# Mutating an antibody Fv against acylphosphatase

The target is acylphosphatase from Bacillales: MLRQHMIVYGHVQGVGFRQYTKQTALRHSVQGWVRNRPDGTVEIDAQGTEEKMKQFVKSIQLGSPASQVERIEVSTRKPEENSRSFTIRY

The starting Fv, numbered sequentially along each chain: VH: QVQLVQSGAEVKKPGSSVKVSCKASGGISKSDYISWVRQAPGQGLEYLGWILPFYDVDKYNEKFKGRVTITADKSTSTAYMELSSLRSEDTAVYYCARFSTNDYDVGALAYWGQGTMVTVSS VL: DVVMTQSPLSLPVTLGQPASISCRSSQSLLDSDGGSRLYWFQQRPGQSPRRLIYKASNRDSGVPDRFSGSGSGTDFTLKISRVEAEDVGVYYCMQDMHGPITFGQGTKLEIK

Modelled complex:
Amino acid sequence: MLRQHMIVYGHVQGVGFRQYTKQTALRHSVQGWVRNRPDGTVEIDAQGTEEKMKQFVKSIQLGSPASQVERIEVSTRKPEENSRSFTIRY
Amino acid sequence: QVQLVQSGAEVKKPGSSVKVSCKASGGISKSDYISWVRQAPGQGLEYLGWILPFYDVDKYNEKFKGRVTITADKSTSTAYMELSSLRSEDTAVYYCARFSTNDYDVGALAYWGQGTMVTVSS
Amino acid sequence: DVVMTQSPLSLPVTLGQPASISCRSSQSLLDSDGGSRLYWFQQRPGQSPRRLIYKASNRDSGVPDRFSGSGSGTDFTLKISRVEAEDVGVYYCMQDMHGPITFGQGTKLEIK
């Protein structure tokens, strides 16, 4: 299991990006959450196998149709046992 | 200590391409990215783009639309920047720089390579 | 693109005297944790840039404590309390809050 905390920079709010992220996470069996931050970035906390996380991050970089992902800042965290879904947080 | 070692200087003709390498001697972690920055003689710094080698994802500055390709080979811990359709104004020192957030270290471009001079002349 | 404007562009200083470099961004660099994503780099003659300050006010390891950064949002300052001969070079501010990453024009510090 690999857990990554990510901050996504760019035109990523108001463009369906959180729903895209949730759908993408479910497709790749990735657990965690996504939320908008007040500074215009999107915050993701996600975990899965290394292979699934690679697929997930590639999809996040592509982004939703209306979005423009400029940069992803990634930090590794200890995997958690308590998450089985992917949610949108407010 | 982390060191970034770049390939040697190059002299190129207009219209050709150049590919600069940047090897990370300490390896590349899952949260490391390699950025590329250039500096024309007597000029300031200009950002070209970045790559996250572990995920094989990249983004380049749109100013270089269609001319910049940034890649990496994780097995050799080496990042590459290729600039095509070279013009005289592409004459510059090209730097790679590393950013890591693995331990919640903050900040981009913490470690820099020695630079690679690319001269474009007929 | 976020424009980073440095002042002055040329800064002759007497050895042992203080120096101050201003950087202004065209957009706020504040992030959600109350910090500012503003960085200072030093480029000595013939060398690669070296990061001095990250997130406006934090000195990198190995950077002398005579260097300090301050400011928030759009207005930032790099100060050198007592300029030494080794401080000669060009100083750049940089932001990574907005894409793409952009740099100031540079401030050339010289000894009088």

All structures and changes in binding described here are computed predictions, not measurements.

## Variant 1

VH Ser31→Arg, Trp50→Tyr and Phe99→Ile, together with VL Gly99→Glu, are predicted to impair binding severely. In the starting template, VH Trp50 lies against target Gln61 and Arg71 and hydrogen-bonds to the Glu70 backbone, while VH Ser31 and Phe99 meet target Val74 and Glu73. The variant cannot be placed reliably, so its contacts are unknown and no single mutation can be blamed.

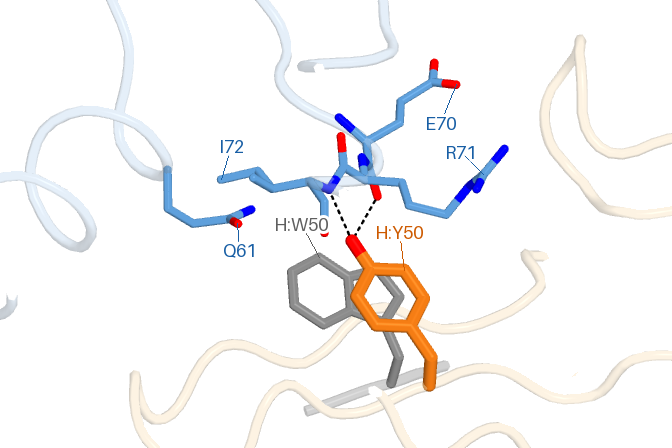
VH Trp50→Tyr, with the old side chain gray, the new one orange and target Gln61, Glu70, Arg71 and Ile72 blue. Dashes in these pictures mark polar contacts in a single prediction; the text counts only contacts that most of the models share.

## Variant 2

With VH Trp50→Asp alone, the modelled interaction gets much weaker, and no dependable binding geometry emerges. Aspartate has neither the indole's broad surface nor its hydrogen-bond donor, and it would bring negative charge near target Glu70. Any of these could explain the loss.

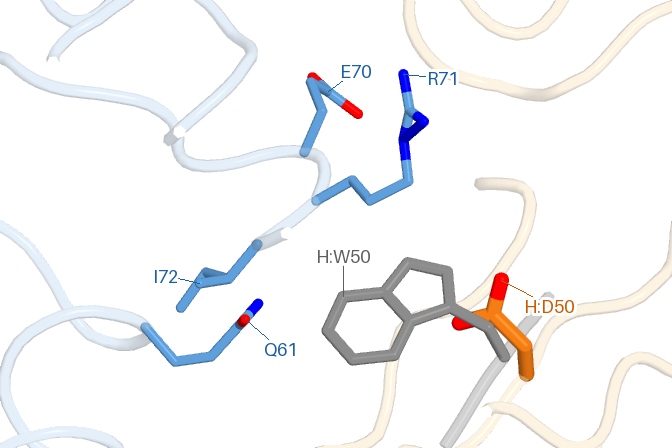
VH Trp50→Asp beside target Gln61, Glu70, Arg71 and Ile72.

## Variant 3

VL Asp31→Leu, Asp96→Gly, Met97→Val and Pro100→Asp are expected to reduce affinity sharply. In the template, VL Met97 rests on target Tyr9 and Asp39, and the VL Asp96 backbone hydrogen-bonds to target Arg71. Adding a glycine and removing a proline may loosen this loop, though the new complex is too uncertain to tell.

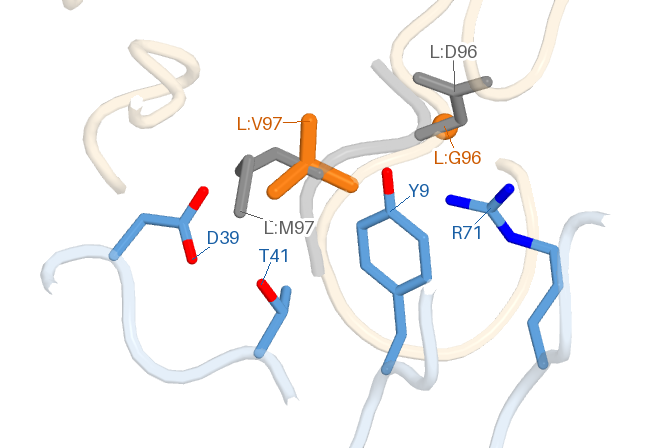
VL Met97→Val and Asp96→Gly with target Tyr9, Asp39, Thr41 and Arg71.

## Variant 4

VL Gly35→Asn is predicted to improve binding, and this variant becomes the template. Neither residue touches the target consistently, so contacts do not explain the gain. Replacing a flexible glycine might steady CDR-L1.

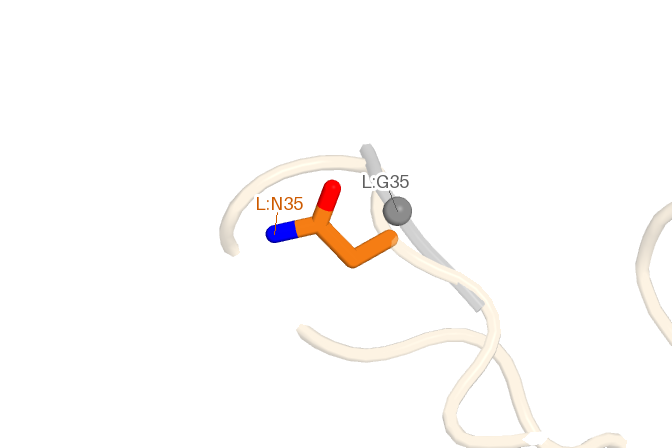
VL Gly35→Asn, with no target residue close enough to draw.

## Variant 5

Pairing VH Phe54→Leu with VL Asp33→Tyr greatly weakens the modelled interaction and leaves the Fv's placement unclear. The template's VH Phe54 nestles against target Leu2, Glu50 and Lys54, while VL Asp33 forms a salt bridge with target Arg37. Leucine offers less surface and tyrosine lacks the charge, so either could be responsible.

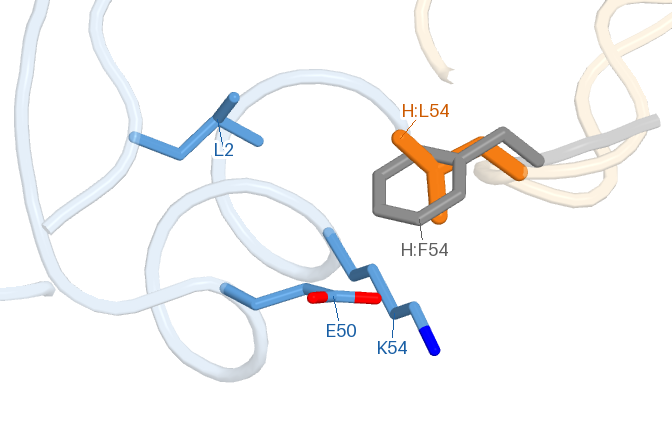
VH Phe54→Leu near target Leu2, Glu50 and Lys54.

## Variant 6

After VH Phe54→Asp and VL Asp96→Ser, expected affinity falls steeply. No trustworthy structure results, but aspartate seems ill suited to a site between target Leu2, which is hydrophobic, and Glu50, which is acidic. Disturbing the VL Asp96 contact with target Arg71 may also contribute.

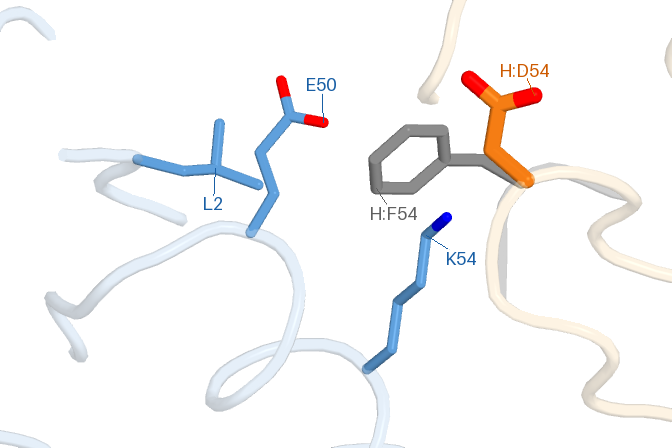
VH Phe54→Asp, laid onto the earlier design's pose, with target Leu2, Glu50 and Lys54.

## Variant 7

VL Ser32→Ala leaves predicted binding essentially unchanged and is not adopted here. Alanine gives up the hydroxyl's hydrogen bonds to target Asp39, but keeps the one from its own backbone, still touches target Arg37 and gains contact with target Pro38. The hydroxyl therefore looks dispensable.

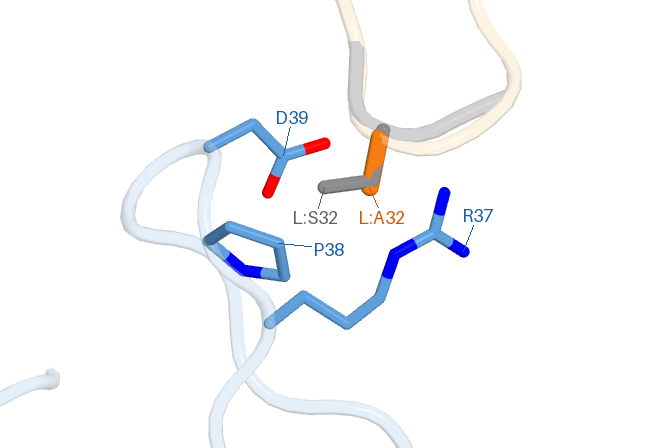
VL Ser32→Ala against target Arg37, Pro38 and Asp39.

## Variant 8

The combination of VH Lys30→Ser, Thr101→Tyr and Tyr104→Asn with VL Arg37→Trp is predicted to impair binding heavily. In the template, VL Arg37 hydrogen-bonds to target Tyr9 and pairs with Glu73, while VH Thr101 bonds to the target Val74 backbone. Bulky aromatics may disrupt these polar contacts, but without a credible complex the cause stays open.

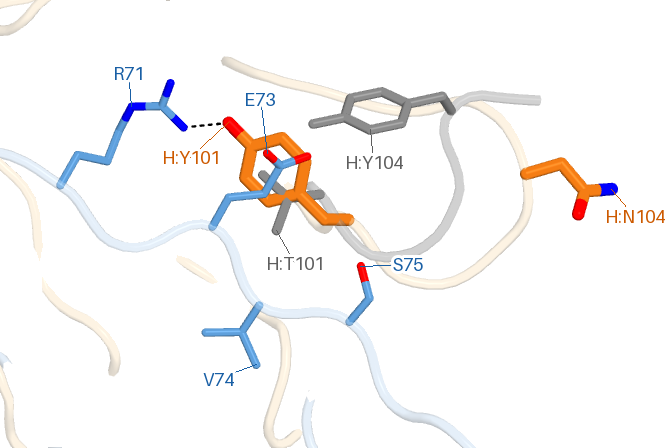
VH Thr101→Tyr and Tyr104→Asn with target Arg71, Glu73, Val74 and Ser75.

## Variant 9

VH Trp50→Lys, Leu52→Ile and Tyr55→Leu, plus VL Asp96→Gln, make the modelled interaction far weaker, with no well-defined arrangement. The template's VH Tyr55 hydrogen-bonds to target Gln4 and covers Met53, Lys54 and Val57 on the target helix. Losing both this ring and that of VH Trp50 is a plausible cause, although the four effects cannot be separated.

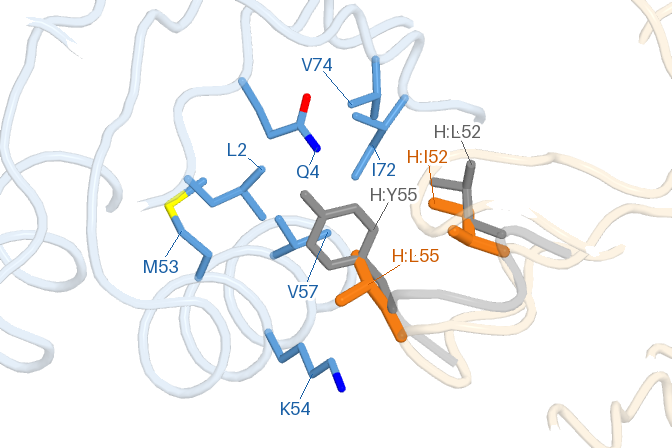
VH Tyr55→Leu and Leu52→Ile, laid onto the earlier design's pose, near target Gln4, Met53, Lys54, Val57 and Val74.

## Variant 10

VH Lys30→Glu has little effect on expected affinity, and the template stands. The salt bridge to target Glu50 disappears, as does VH Tyr55's packing against target Gln4, but position 30 still touches target Leu2. Tolerance of a charge reversal suggests that this bridge adds little, as is common where water competes for the charges.

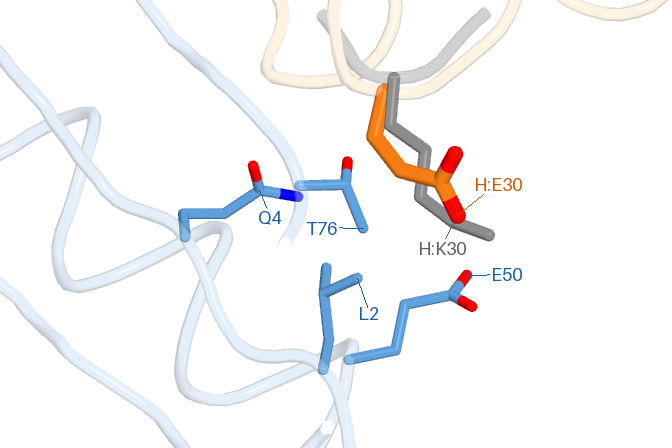
VH Lys30→Glu with target Leu2, Gln4, Glu50 and Thr76.

## Variant 11

With VH Tyr55→Trp and Tyr104→Val, predicted binding holds about level, and neither is kept. Tryptophan covers the same helical patch without the hydrogen bond to target Gln4, suggesting that a large ring matters more than the hydroxyl. VH position 104 makes no lasting contact either way. Elsewhere, a salt bridge forms between VH Asp56 and target Lys58 as the one between VH Lys30 and target Glu50 is lost.

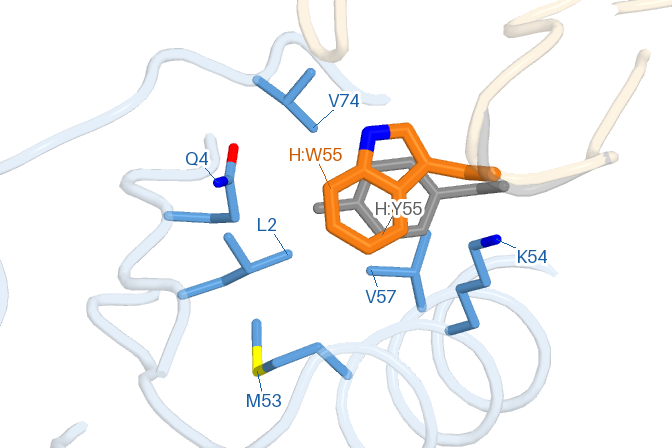
VH Tyr55→Trp among target Gln4, Met53, Lys54 and Val57.

## Variant 12

VH Ser31→Asn, Asp58→Asn and Phe99→Asp, along with VL Ser32→Ala, are expected to enhance affinity, and all enter the template. Where VH Ser31 only touched target Val74, the longer asparagine also meets target Ser75 and hydrogen-bonds to Gln4 and Thr76. VH Asn58 retains a backbone bond to target Gln61, and VH Asp99 just grazes target Arg71. Since VL Ala32 was neutral alone, the gain probably comes from VH, with Asn31 an attractive but unproven explanation.

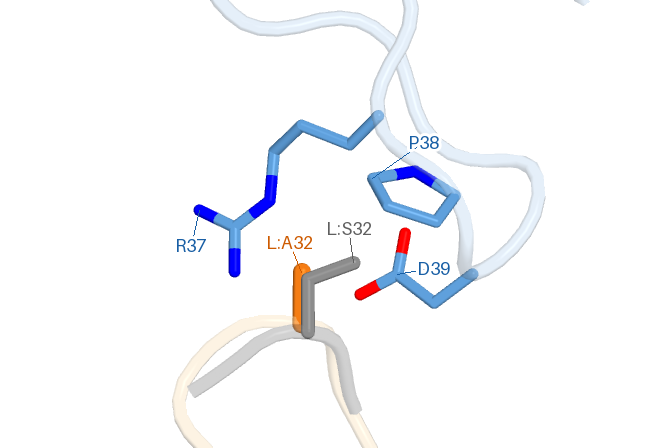
VL Ser32→Ala beside target Arg37, Pro38 and Asp39.

## Variant 13

Under VH Leu52→Ile and Asn102→Tyr, the modelled interaction gets weaker, so both are discarded. Isoleucine brushes target Ile72 and Val74 as leucine did, position 102 stays without stable contact, and VH Tyr55 even regains packing against target Gln4. These contacts do not account for the decline.

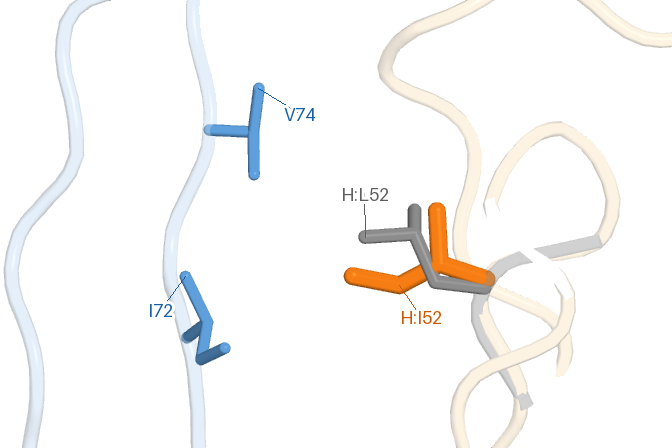
VH Leu52→Ile next to target Ile72 and Val74.

## Variant 14

VH Asp105→Asn and Val106→Ser are predicted to improve binding, and both are carried forward. Aspartate had no steady partner, whereas asparagine hydrogen-bonds to target Glu73. Exchanging a negative charge for a neutral donor beside a carboxylate plausibly helps. Position 106 makes no persistent contact before or after, though it could act indirectly.

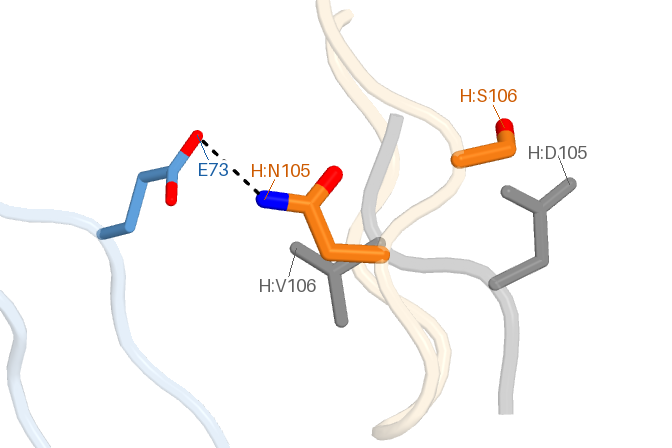
VH Asp105→Asn and Val106→Ser with target Glu73.

## Variant 15

Combining VH Asn31→Ser and Tyr55→Trp with VL Ala32→Lys and Arg37→Phe is expected to reduce affinity drastically, and the complex is left unresolved. Phenylalanine cannot reproduce VL Arg37's bonds to target Tyr9 and Glu73, and lysine would put positive charge beside the target's own Arg37. VH Ser31 and Trp55 were tolerated earlier, which casts suspicion on the VL pair without proving it.

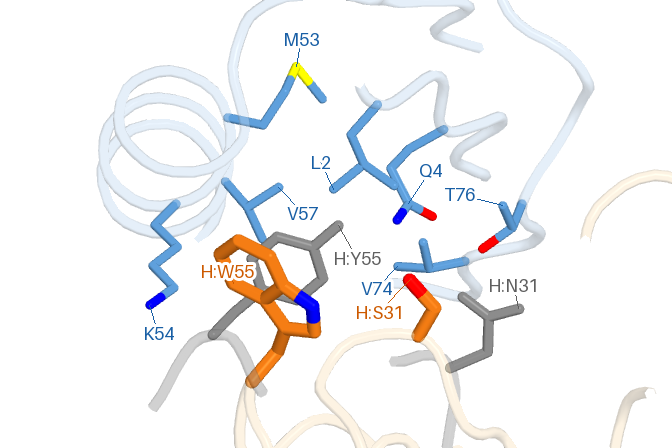
VH Tyr55→Trp and Asn31→Ser near target Gln4, Met53, Lys54, Val57, Val74 and Thr76.

## Variant 16

VH Tyr104→Gly makes no appreciable difference to predicted binding, and the template is retained. Tyrosine has no regular contact and glycine only skims target Glu73 and Ser75, so this ring appears to contribute little.

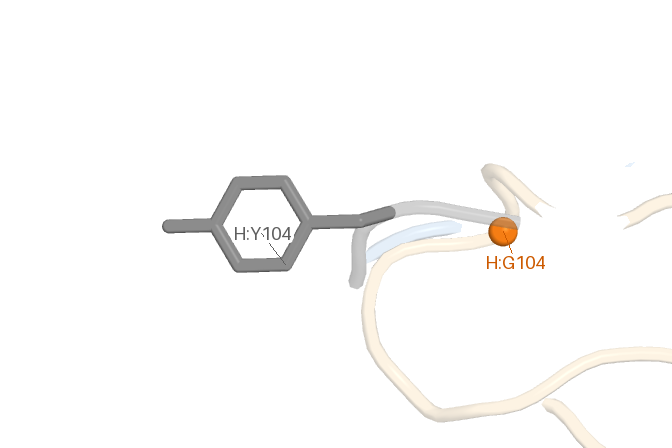
VH Tyr104→Gly, with the old binder laid onto the new pose and no target residue near enough to draw.

## The final design and what the predictions favor

The best design is variant 14, predicted to bind far better than the start. It carries VH Ser31→Asn, Asp58→Asn, Phe99→Asp, Asp105→Asn and Val106→Ser, with VL Ser32→Ala and Gly35→Asn.

Its sequence: VH: QVQLVQSGAEVKKPGSSVKVSCKASGGISKNDYISWVRQAPGQGLEYLGWILPFYDVNKYNEKFKGRVTITADKSTSTAYMELSSLRSEDTAVYYCARDSTNDYNSGALAYWGQGTMVTVSS VL: DVVMTQSPLSLPVTLGQPASISCRSSQSLLDADGNSRLYWFQQRPGQSPRRLIYKASNRDSGVPDRFSGSGSGTDFTLKISRVEAEDVGVYYCMQDMHGPITFGQGTKLEIK

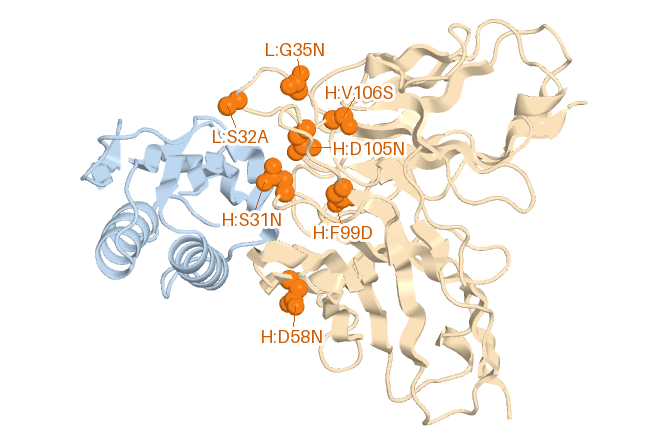
The final complex, with the target pale blue, the binder pale orange and side chains that differ from the start as orange spheres.

The predictions favor large aromatics in CDR-H2: VH Trp50 against target Gln61 and Arg71, and VH Phe54 and Tyr55 (or tryptophan at 55) along the target helix. Toward the target strands they favor hydrogen-bond donors, with VH Asn31 reaching target Gln4 and Thr76, and VH Asn105 and VL Arg37 engaging target Glu73. In VL they also favor asparagine at 35, a small residue at 32, Asp33 opposite target Arg37 and an intact CDR-L3.

VH positions 30 and 104 appear tolerant. The changes to avoid are shrinking or charging the CDR-H2 aromatics and replacing VL Arg37 with a ring. Among these warnings, only the one for VH Trp50 rests on an isolated mutation; the others are inferred from combinations.